# A minibinder for a clostridial M14 peptidase domain

Our target is a peptidase M14 domain-containing protein from Clostridia, and the sequence here may represent just one domain. The site combines an exposed beta-strand edge with neighboring, largely hydrophobic helix surfaces.

Target sequence: MQFPAEWERAREIKYAQGFTTPAPRDFVGYGPLTEPESLAVYNFTLQHNFRLIIAFHSQGEVIYWQFQNYNPPNSLFIGRQFANVSGYSLEPTPYDSSFAGYKDWFIQNYNRPGYTVEVGLGTNPLPVTQFRKIYEDNLGILVLGAIL

Starting binder: DEARRAYEEYKRAFEEFVDDRFDEVMDRLDEILEDDPDLPINVAVLIPFVGPGPNGEPIRFIRLVRIPGPNDN

Modelled complex:
């Protein structure tokens, strides 16, 4: 899913890494919002003026909270609470992965907290046997995200 | 076959995982809102997992969930 947060830069990085043809991962697509799912999320977000968004991806048990030089109010504080309640690590987003994500666009466009939470461990697709632990690890993140 | 069975099992597990999770979240928030009814809330949660497709290819399973505040429509 690709959003309009420096999508051309994301394409350049992934092309240099050899991801140049359609795939479920690492292919950036042919433009931002070209997938129906990305466009639906984009339009839904425009309609609801969210205080905060969370995107749950897999895997790594890590929380990414930052986009470039943006520092939304309370973003680091809230991210620390997410890490404490889940046991996941809180990390700055790696530069090579810091473009065109849902949180990247949300942070850039609204200057509000947005997070990518990488759940589970191992190799994607994660086995369904991990879903119980993922559920337990992330319940606190969802409740805190709603109230903080 | 095996590919279709894996797809159906993953789809069921994913849908149950999302539904059960948000039922629990809403129960917890209802309790919190009793003591603090003016919390704005209004957050979005996107869940784009990759799982096995019906022909064995990787596909996306996606849920987008809004947690509305007490004064939201």

The binder's helix lies along target residues 128 to 147, its first strand pairs with target residues 51 to 56, and its second strand reaches target Val41 and Phe44. All structures and binding effects here are computed, and none has been tested experimentally. Each candidate adds mutations to the current lead, initially the starting binder, and replaces it only by improving on it.

## The paired strand and its supports

We begin with Phe17Leu, Phe22Tyr and Leu46Pro. Binder Phe17 touches target Phe131, Ile134 and Tyr135, and Phe22 touches target Leu142. Binder Leu46 pairs its backbone with target Ile54 and Phe56 while packing against Met1, Val41, Ala55 and Tyr102. Predicted affinity decreases sharply, and no reliable binding mode emerges. Proline lacks the amide hydrogen needed for strand pairing, a plausible cause, though the other mutations may contribute.

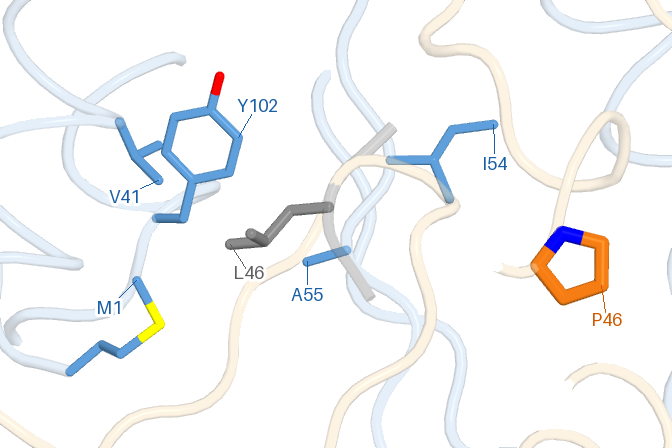
Leu46Pro, overlaid on the earlier pose near target Val41, Ile54 and Tyr102, with the old side chain gray, the new one orange and target residues blue. Each close-up shows one of several predicted models, with close polar atoms joined by dashes; a bond that most other predictions lack is treated as absent in the text.

The next candidate combines Leu46Val with Leu29Met and Asn42Gln. Binder Leu29 rests on target Ala146, while Asn42 hydrogen-bonds to the backbone of target His48 and Asn49, touches Phe50 and pairs with Arg51. Again, predicted affinity falls steeply, leaving the placement uncertain. Valine suits strands, but may lack leucine's reach here.

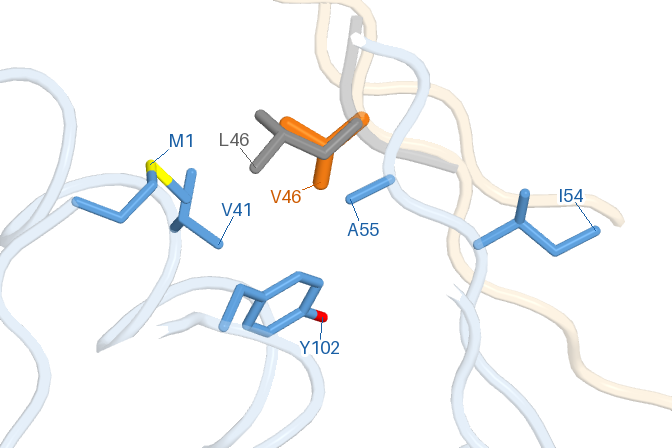
Leu46Val near target Val41, Ala55 and Tyr102.

Now consider Leu39Ile and Ile47Val, at binder residues touching target Ile147 and Phe56, respectively. The result is a large decrease in predicted affinity. With no dependable pose to inspect, we can only suspect that side-chain shape matters at one or both positions.

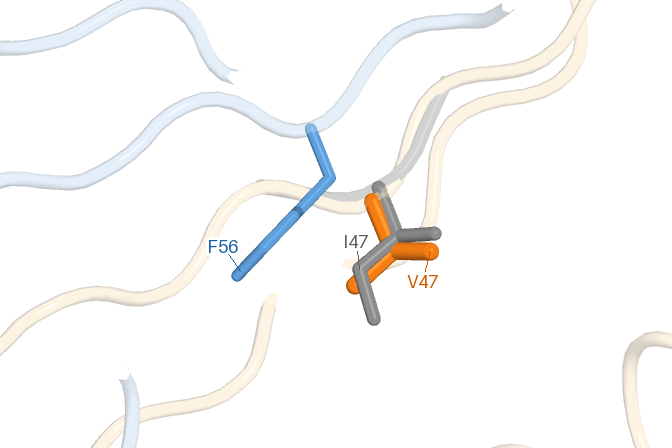
Ile47Val beside target Phe56.

Arg21Met, Asn42Glu and Pro58Met come next. Binder Arg21 lies on target Tyr135 and Leu142, Asn42 holds the target's 48–51 segment, and Pro58 has no consistent partner. Predicted affinity increases, making this the current lead. Met21 covers the same patch without a charge, Met58 reaches target Pro24 and Pro125, and binder Tyr10 hydrogen-bonds to the backbone of target Leu126. Glu42 retains only its backbone pairing. Better nonpolar packing may outweigh that loss.

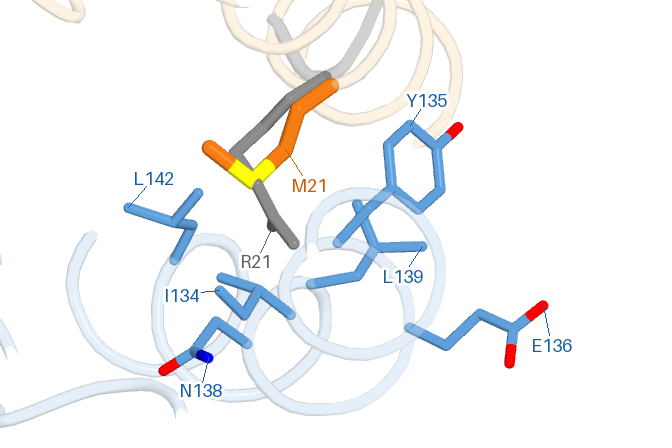
Arg21Met near target Tyr135, Leu139 and Leu142.

On this lead we try Leu39Met, Leu46Ala and Phe49Tyr. Binder Leu39 meets target Ile147, Leu46 sits in the paired strand, and Phe49 nestles among target Phe56, Val119 and Phe131. Predicted affinity drops substantially. Met39 keeps its contact and Ala46 its backbone bonds, but Ala46 packs only against target Tyr102, and Tyr49 has no stable partner. Lost packing at either position could be responsible.

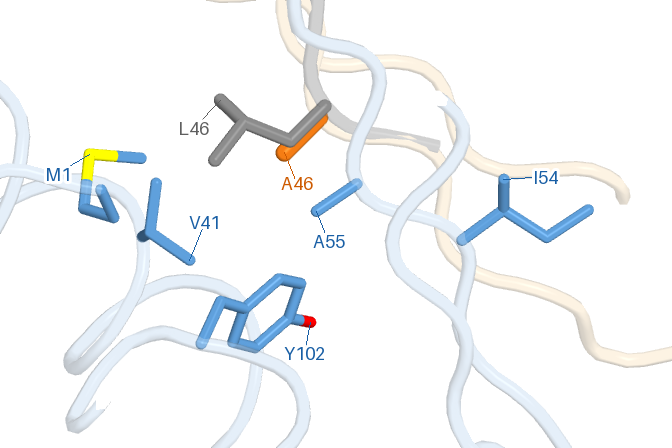
Leu46Ala near target Val41, Ala55 and Tyr102.

## The helix face and the flanking contacts

Take Phe14Tyr, Met21Asn and Leu64Met. Binder Phe14 grazes target Phe131, Met21 covers target Tyr135 and Leu142, and Leu64 sits on target Val41 and Phe44. This candidate shows a large decrease in predicted affinity. Tyr14 remains peripheral and Met64 adds target Tyr102, but Asn21 loses Leu142, and binder Ile41 loses its hydrogen bond to target Arg51. Short, polar asparagine probably suits the hydrophobic patch poorly.

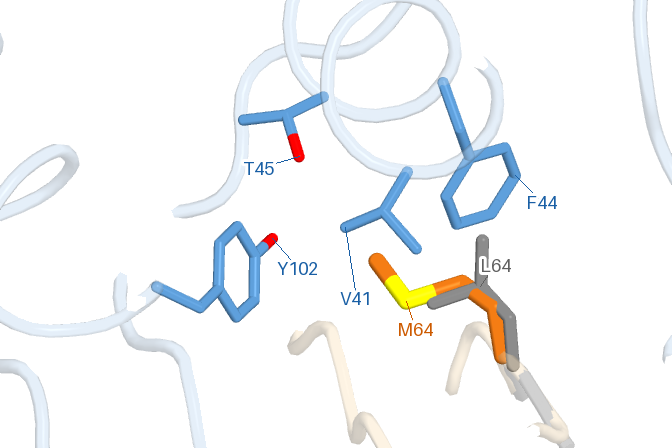
Leu64Met near target Val41, Phe44 and Tyr102.

Arg28His, Leu39Arg and Ile41Phe alter the helix and the loop after it. The original residues touch target Val143, Ile147 and Ala146, respectively, with Ile41 also bonding to target Arg51. Predicted affinity decreases. The packing partners remain, but Phe41 now leans on Arg51 without the hydrogen bond, and binder Pro40 loses contact with that arginine. The bulkier loop may fit less well, despite new hydrogen bonds from the binder's helix to target Tyr135.

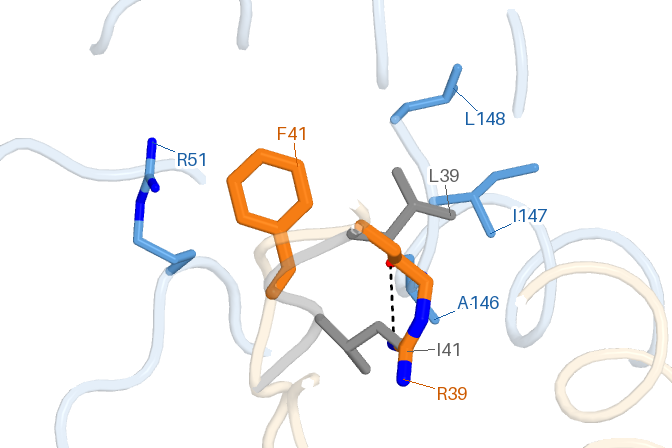
Ile41Phe and Leu39Arg near target Arg51, Ala146 and Ile147.

We turn to Glu42Asn and Val50Pro. Binder Glu42 has only its backbone pairing with target Arg51, and Val50 skims target residues 124 to 126. Predicted affinity increases, and both mutations enter the current lead. In a shifted pose, Asn42 recovers target Phe50 and the hydrogen bonds to the His48 and Asn49 backbone, while Pro50 packs on target Asn124. The restored bonds and a stiffer strand end could each help.

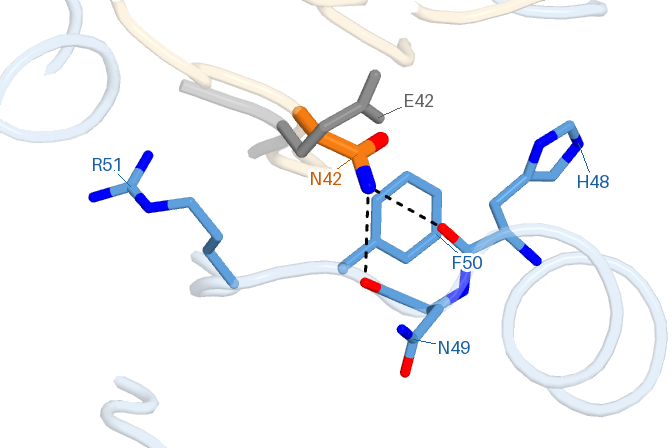
Glu42Asn beside target His48, Asn49, Phe50 and Arg51.

Next are Met26Arg and Pro48Val. Binder Met26 has no regular target contact, and Pro48 touches target His57. Here predicted affinity decreases markedly. Val48 gains backbone hydrogen bonds to target Phe56 and His57, while Arg26 finds no partner. The pose moves, however, separating binder Ala13 from target Val128 and Phe131. Arginine might disturb the binder's own packing, but the contacts do not settle the cause.

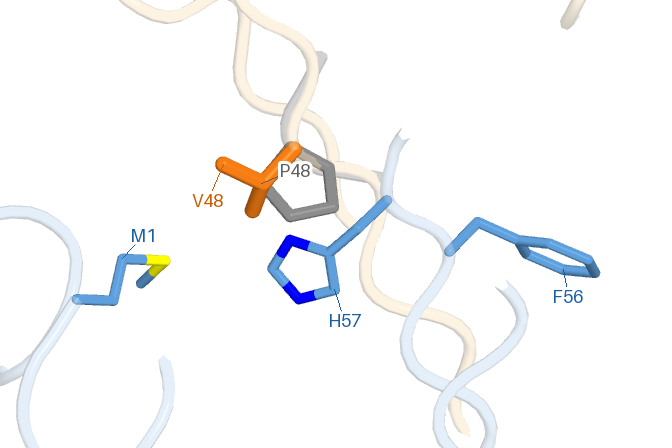
Pro48Val beside target Phe56 and His57.

Met21Leu and Phe22Met both change binder residues that touch target Leu142, with Met21 also on Tyr135. Predicted affinity is essentially unchanged, so the lead stays. Leu21 adds target Leu139, whereas Met22 only brushes Leu142. A gain and a loss may cancel, or both may matter little.

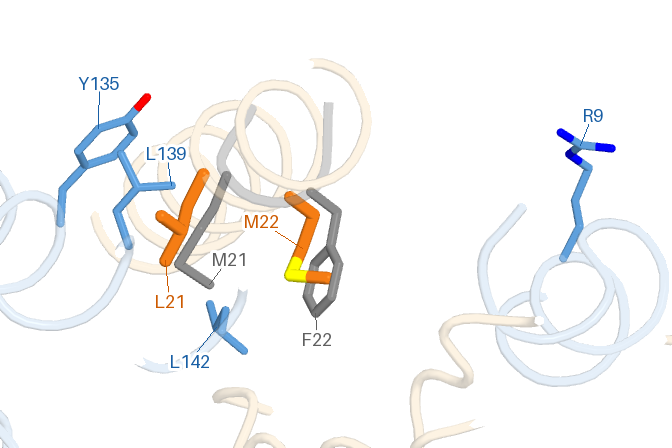
Met21Leu and Phe22Met near target Tyr135, Leu139 and Leu142.

Another candidate pairs Met21Leu, on that same patch, with Met58Glu, where the methionine now only skims target Asn124 and Pro125. Predicted affinity holds about level, and neither mutation is kept. Leu21 again reaches target Leu139, and Glu58 remains marginal. The extra leucine contact apparently adds little in this setting.

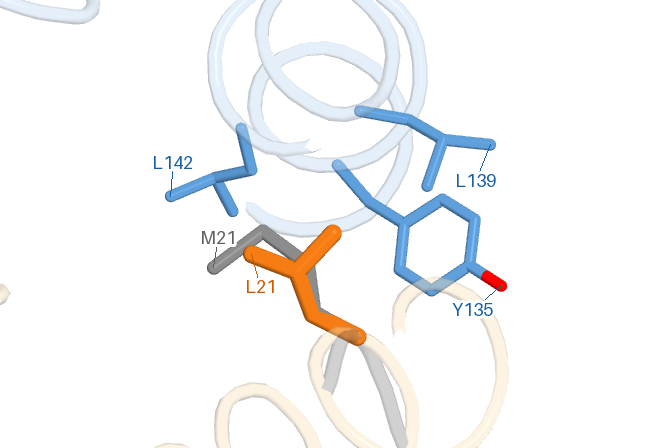
Met21Leu near target Tyr135, Leu139 and Leu142.

## Where strand and helix meet the target

Now we combine Glu24Ile, Leu33Phe and Phe49Arg. Binder Glu24 lies against target Tyr135 and Leu139, Leu33 has no lasting contact, and Phe49 occupies the pocket of target Phe56, Val119 and Phe131. Predicted affinity falls a long way. Ile24 keeps its partners and Phe33 gains none, while Arg49 loses the pocket as the pose shifts. Burying a charge among those nonpolar residues would probably be costly.

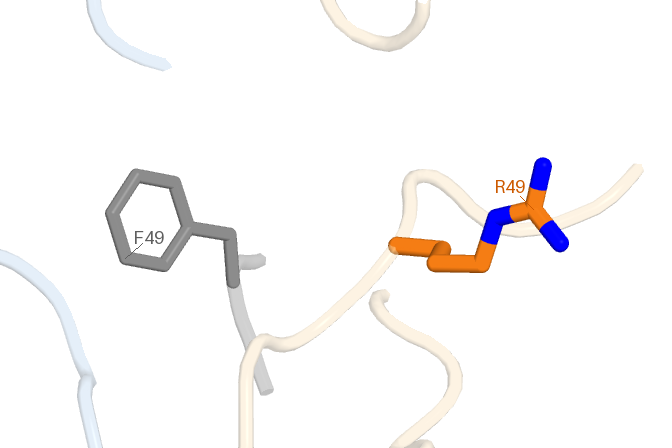
Phe49Arg, with the earlier binder overlaid on the new pose and no target residue near enough to draw.

Asn42Asp, Pro48Glu and Leu64Val follow. Binder Asn42 bonds to the target's 48–51 segment, Pro48 touches target His57, and Leu64 contacts target Ile13, Val41 and Phe44. The decrease in predicted affinity is large. Asp42 loses the bonds to target His48 and Asn49, plausibly because its side chain cannot donate hydrogen bonds. Val64 keeps Phe44 but exchanges its other partners for target Phe50. Glu48 bonds to target Phe56 and His57, apparently without offsetting the losses.

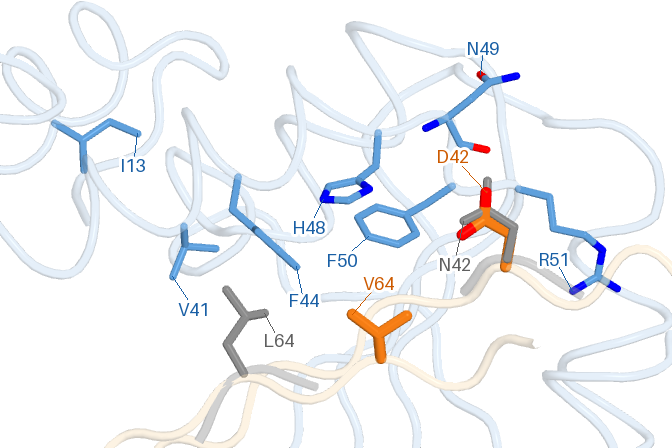
Asn42Asp and Leu64Val near target Val41, Phe44, His48 and Asn49.

Consider Met21Leu, Pro48Val and Met58Glu together. Binder Met21 covers target Tyr135 and Leu142, Pro48 meets target His57, and Met58 grazes the target's 124–125 loop. Predicted affinity increases, and all three pass into the current lead. Leu21 adds target Leu139, Glu58 packs on target Pro125, and Val48 pairs with the backbone of target Phe56. Binder Phe49 also gains target His57.

Since the other two mutations were neutral together, Pro48Val makes the difference in this background, probably by supplying the amide hydrogen that extends strand pairing. That bond also formed in the earlier Val48 and Glu48 candidates, so its value seems to depend on the accompanying residues.

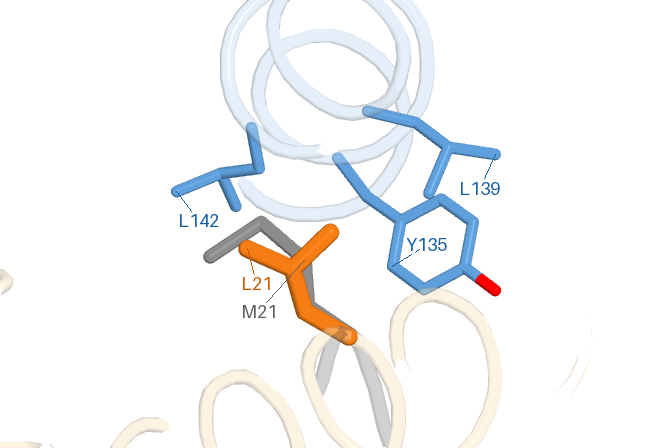
Met21Leu beside target Tyr135, Leu139 and Leu142.

From there we try Leu29Phe, Phe49Tyr and Glu58Asp. Binder Leu29 touches target Ala146, Phe49 fills its pocket, and Glu58 rests on target Pro125. Predicted affinity decreases steeply. Phe29 keeps its contact, but Tyr49 again loses the pocket, suggesting that even an added hydroxyl fits badly. Asp58 lies near target Glu37, where like charges may repel.

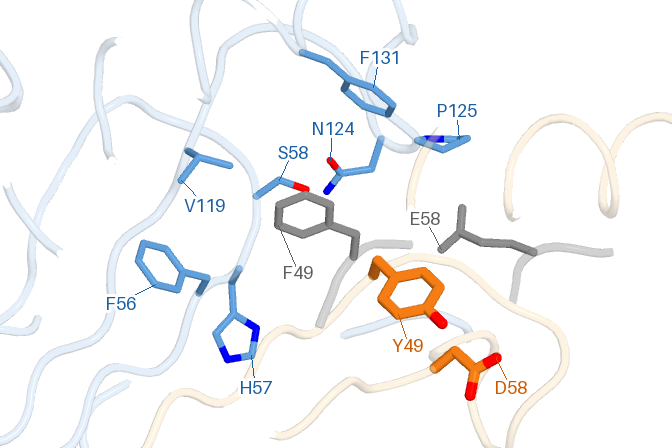
Phe49Tyr and Glu58Asp, with target Phe56, Val119, Pro125 and Phe131.

Phe17Leu, Asp20Met and Leu46Thr come next. Binder Phe17 spans target Phe131, Ile134 and Tyr135, Asp20 brushes that tyrosine, and Leu46 now packs on target Ala55 and Tyr102. We see a decrease in predicted affinity. Leu17 loses Ile134, and Met20 stays peripheral. Thr46 preserves strand pairing but trades Ala55 for target Val41. Smaller side chains at 17 and 46 may fill their spaces less well.

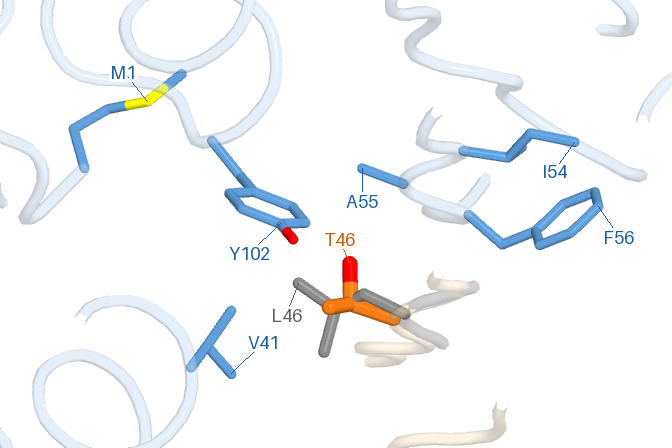
Leu46Thr near target Val41, Ala55 and Tyr102.

Take Glu24Lys, Arg28Gln and Leu46Glu. Binder Glu24 touches target Tyr135 and Leu139, Arg28 touches target Val143, and Leu46 meets target Ala55 and Tyr102. Predicted affinity decreases greatly. The new residues keep those partners, so their contacts do not explain the drop. Partly burying Glu46 may be costly, and the shifted pose pulls binder Ala13 off target Val128 and Phe131.

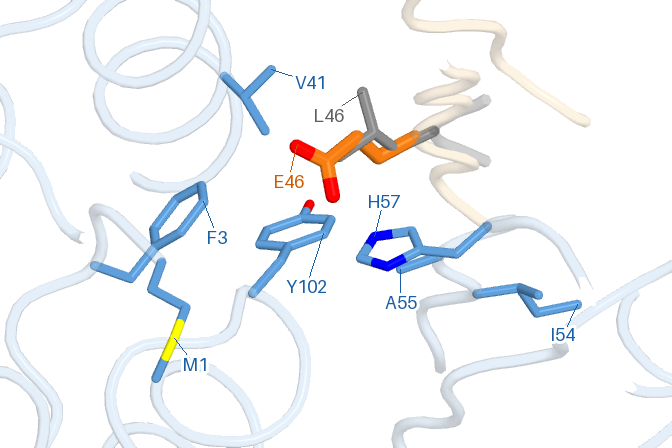
Leu46Glu near target Ile54, Ala55 and Tyr102.

## What this target wants

The best design overall carries Arg21Leu, Pro48Val, Val50Pro and Pro58Glu relative to the start. Its predicted affinity is much higher, and its interface is modeled with confidence.

Final binder: DEARRAYEEYKRAFEEFVDDLFDEVMDRLDEILEDDPDLPINVAVLIVFPGPGPNGEEIRFIRLVRIPGPNDN

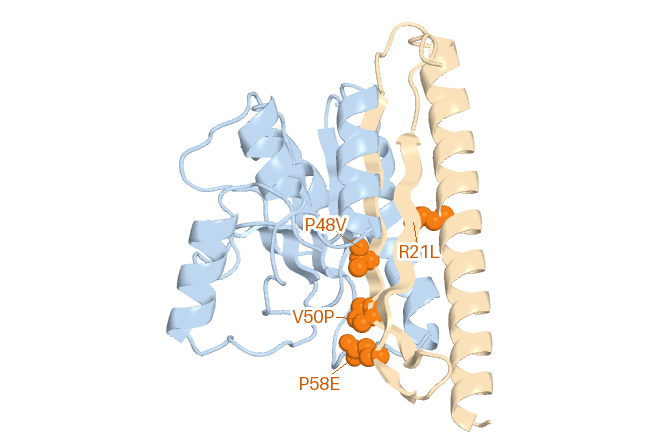
The final complex, with the target pale blue, the binder pale orange and side chains that differ from the start as orange spheres.

The predictions favor a binder strand that pairs along target Arg51 to Phe56. Along it, they prefer asparagine at binder position 42 for donating hydrogen bonds, leucine at 46 against target Ala55 and Tyr102, valine at 48 to extend the pairing, and phenylalanine at 49 in the nonpolar pocket. Proline at 50 fits against target Asn124.

On the binder's helix, they favor Phe17 over target Phe131, Ile134 and Tyr135, with leucine or methionine at 21 covering Tyr135 and Leu142. Binder Leu39, Ile41 and Leu64 provide nonpolar contacts on the flanks.

The predictions argue against proline, smaller side chains or charge at binder position 46, tyrosine or arginine at 49, and asparagine at 21. Because mutations came in groups, most of these preferences are inferences, best supported at 46 and 49, where every replacement accompanied lower predicted affinity.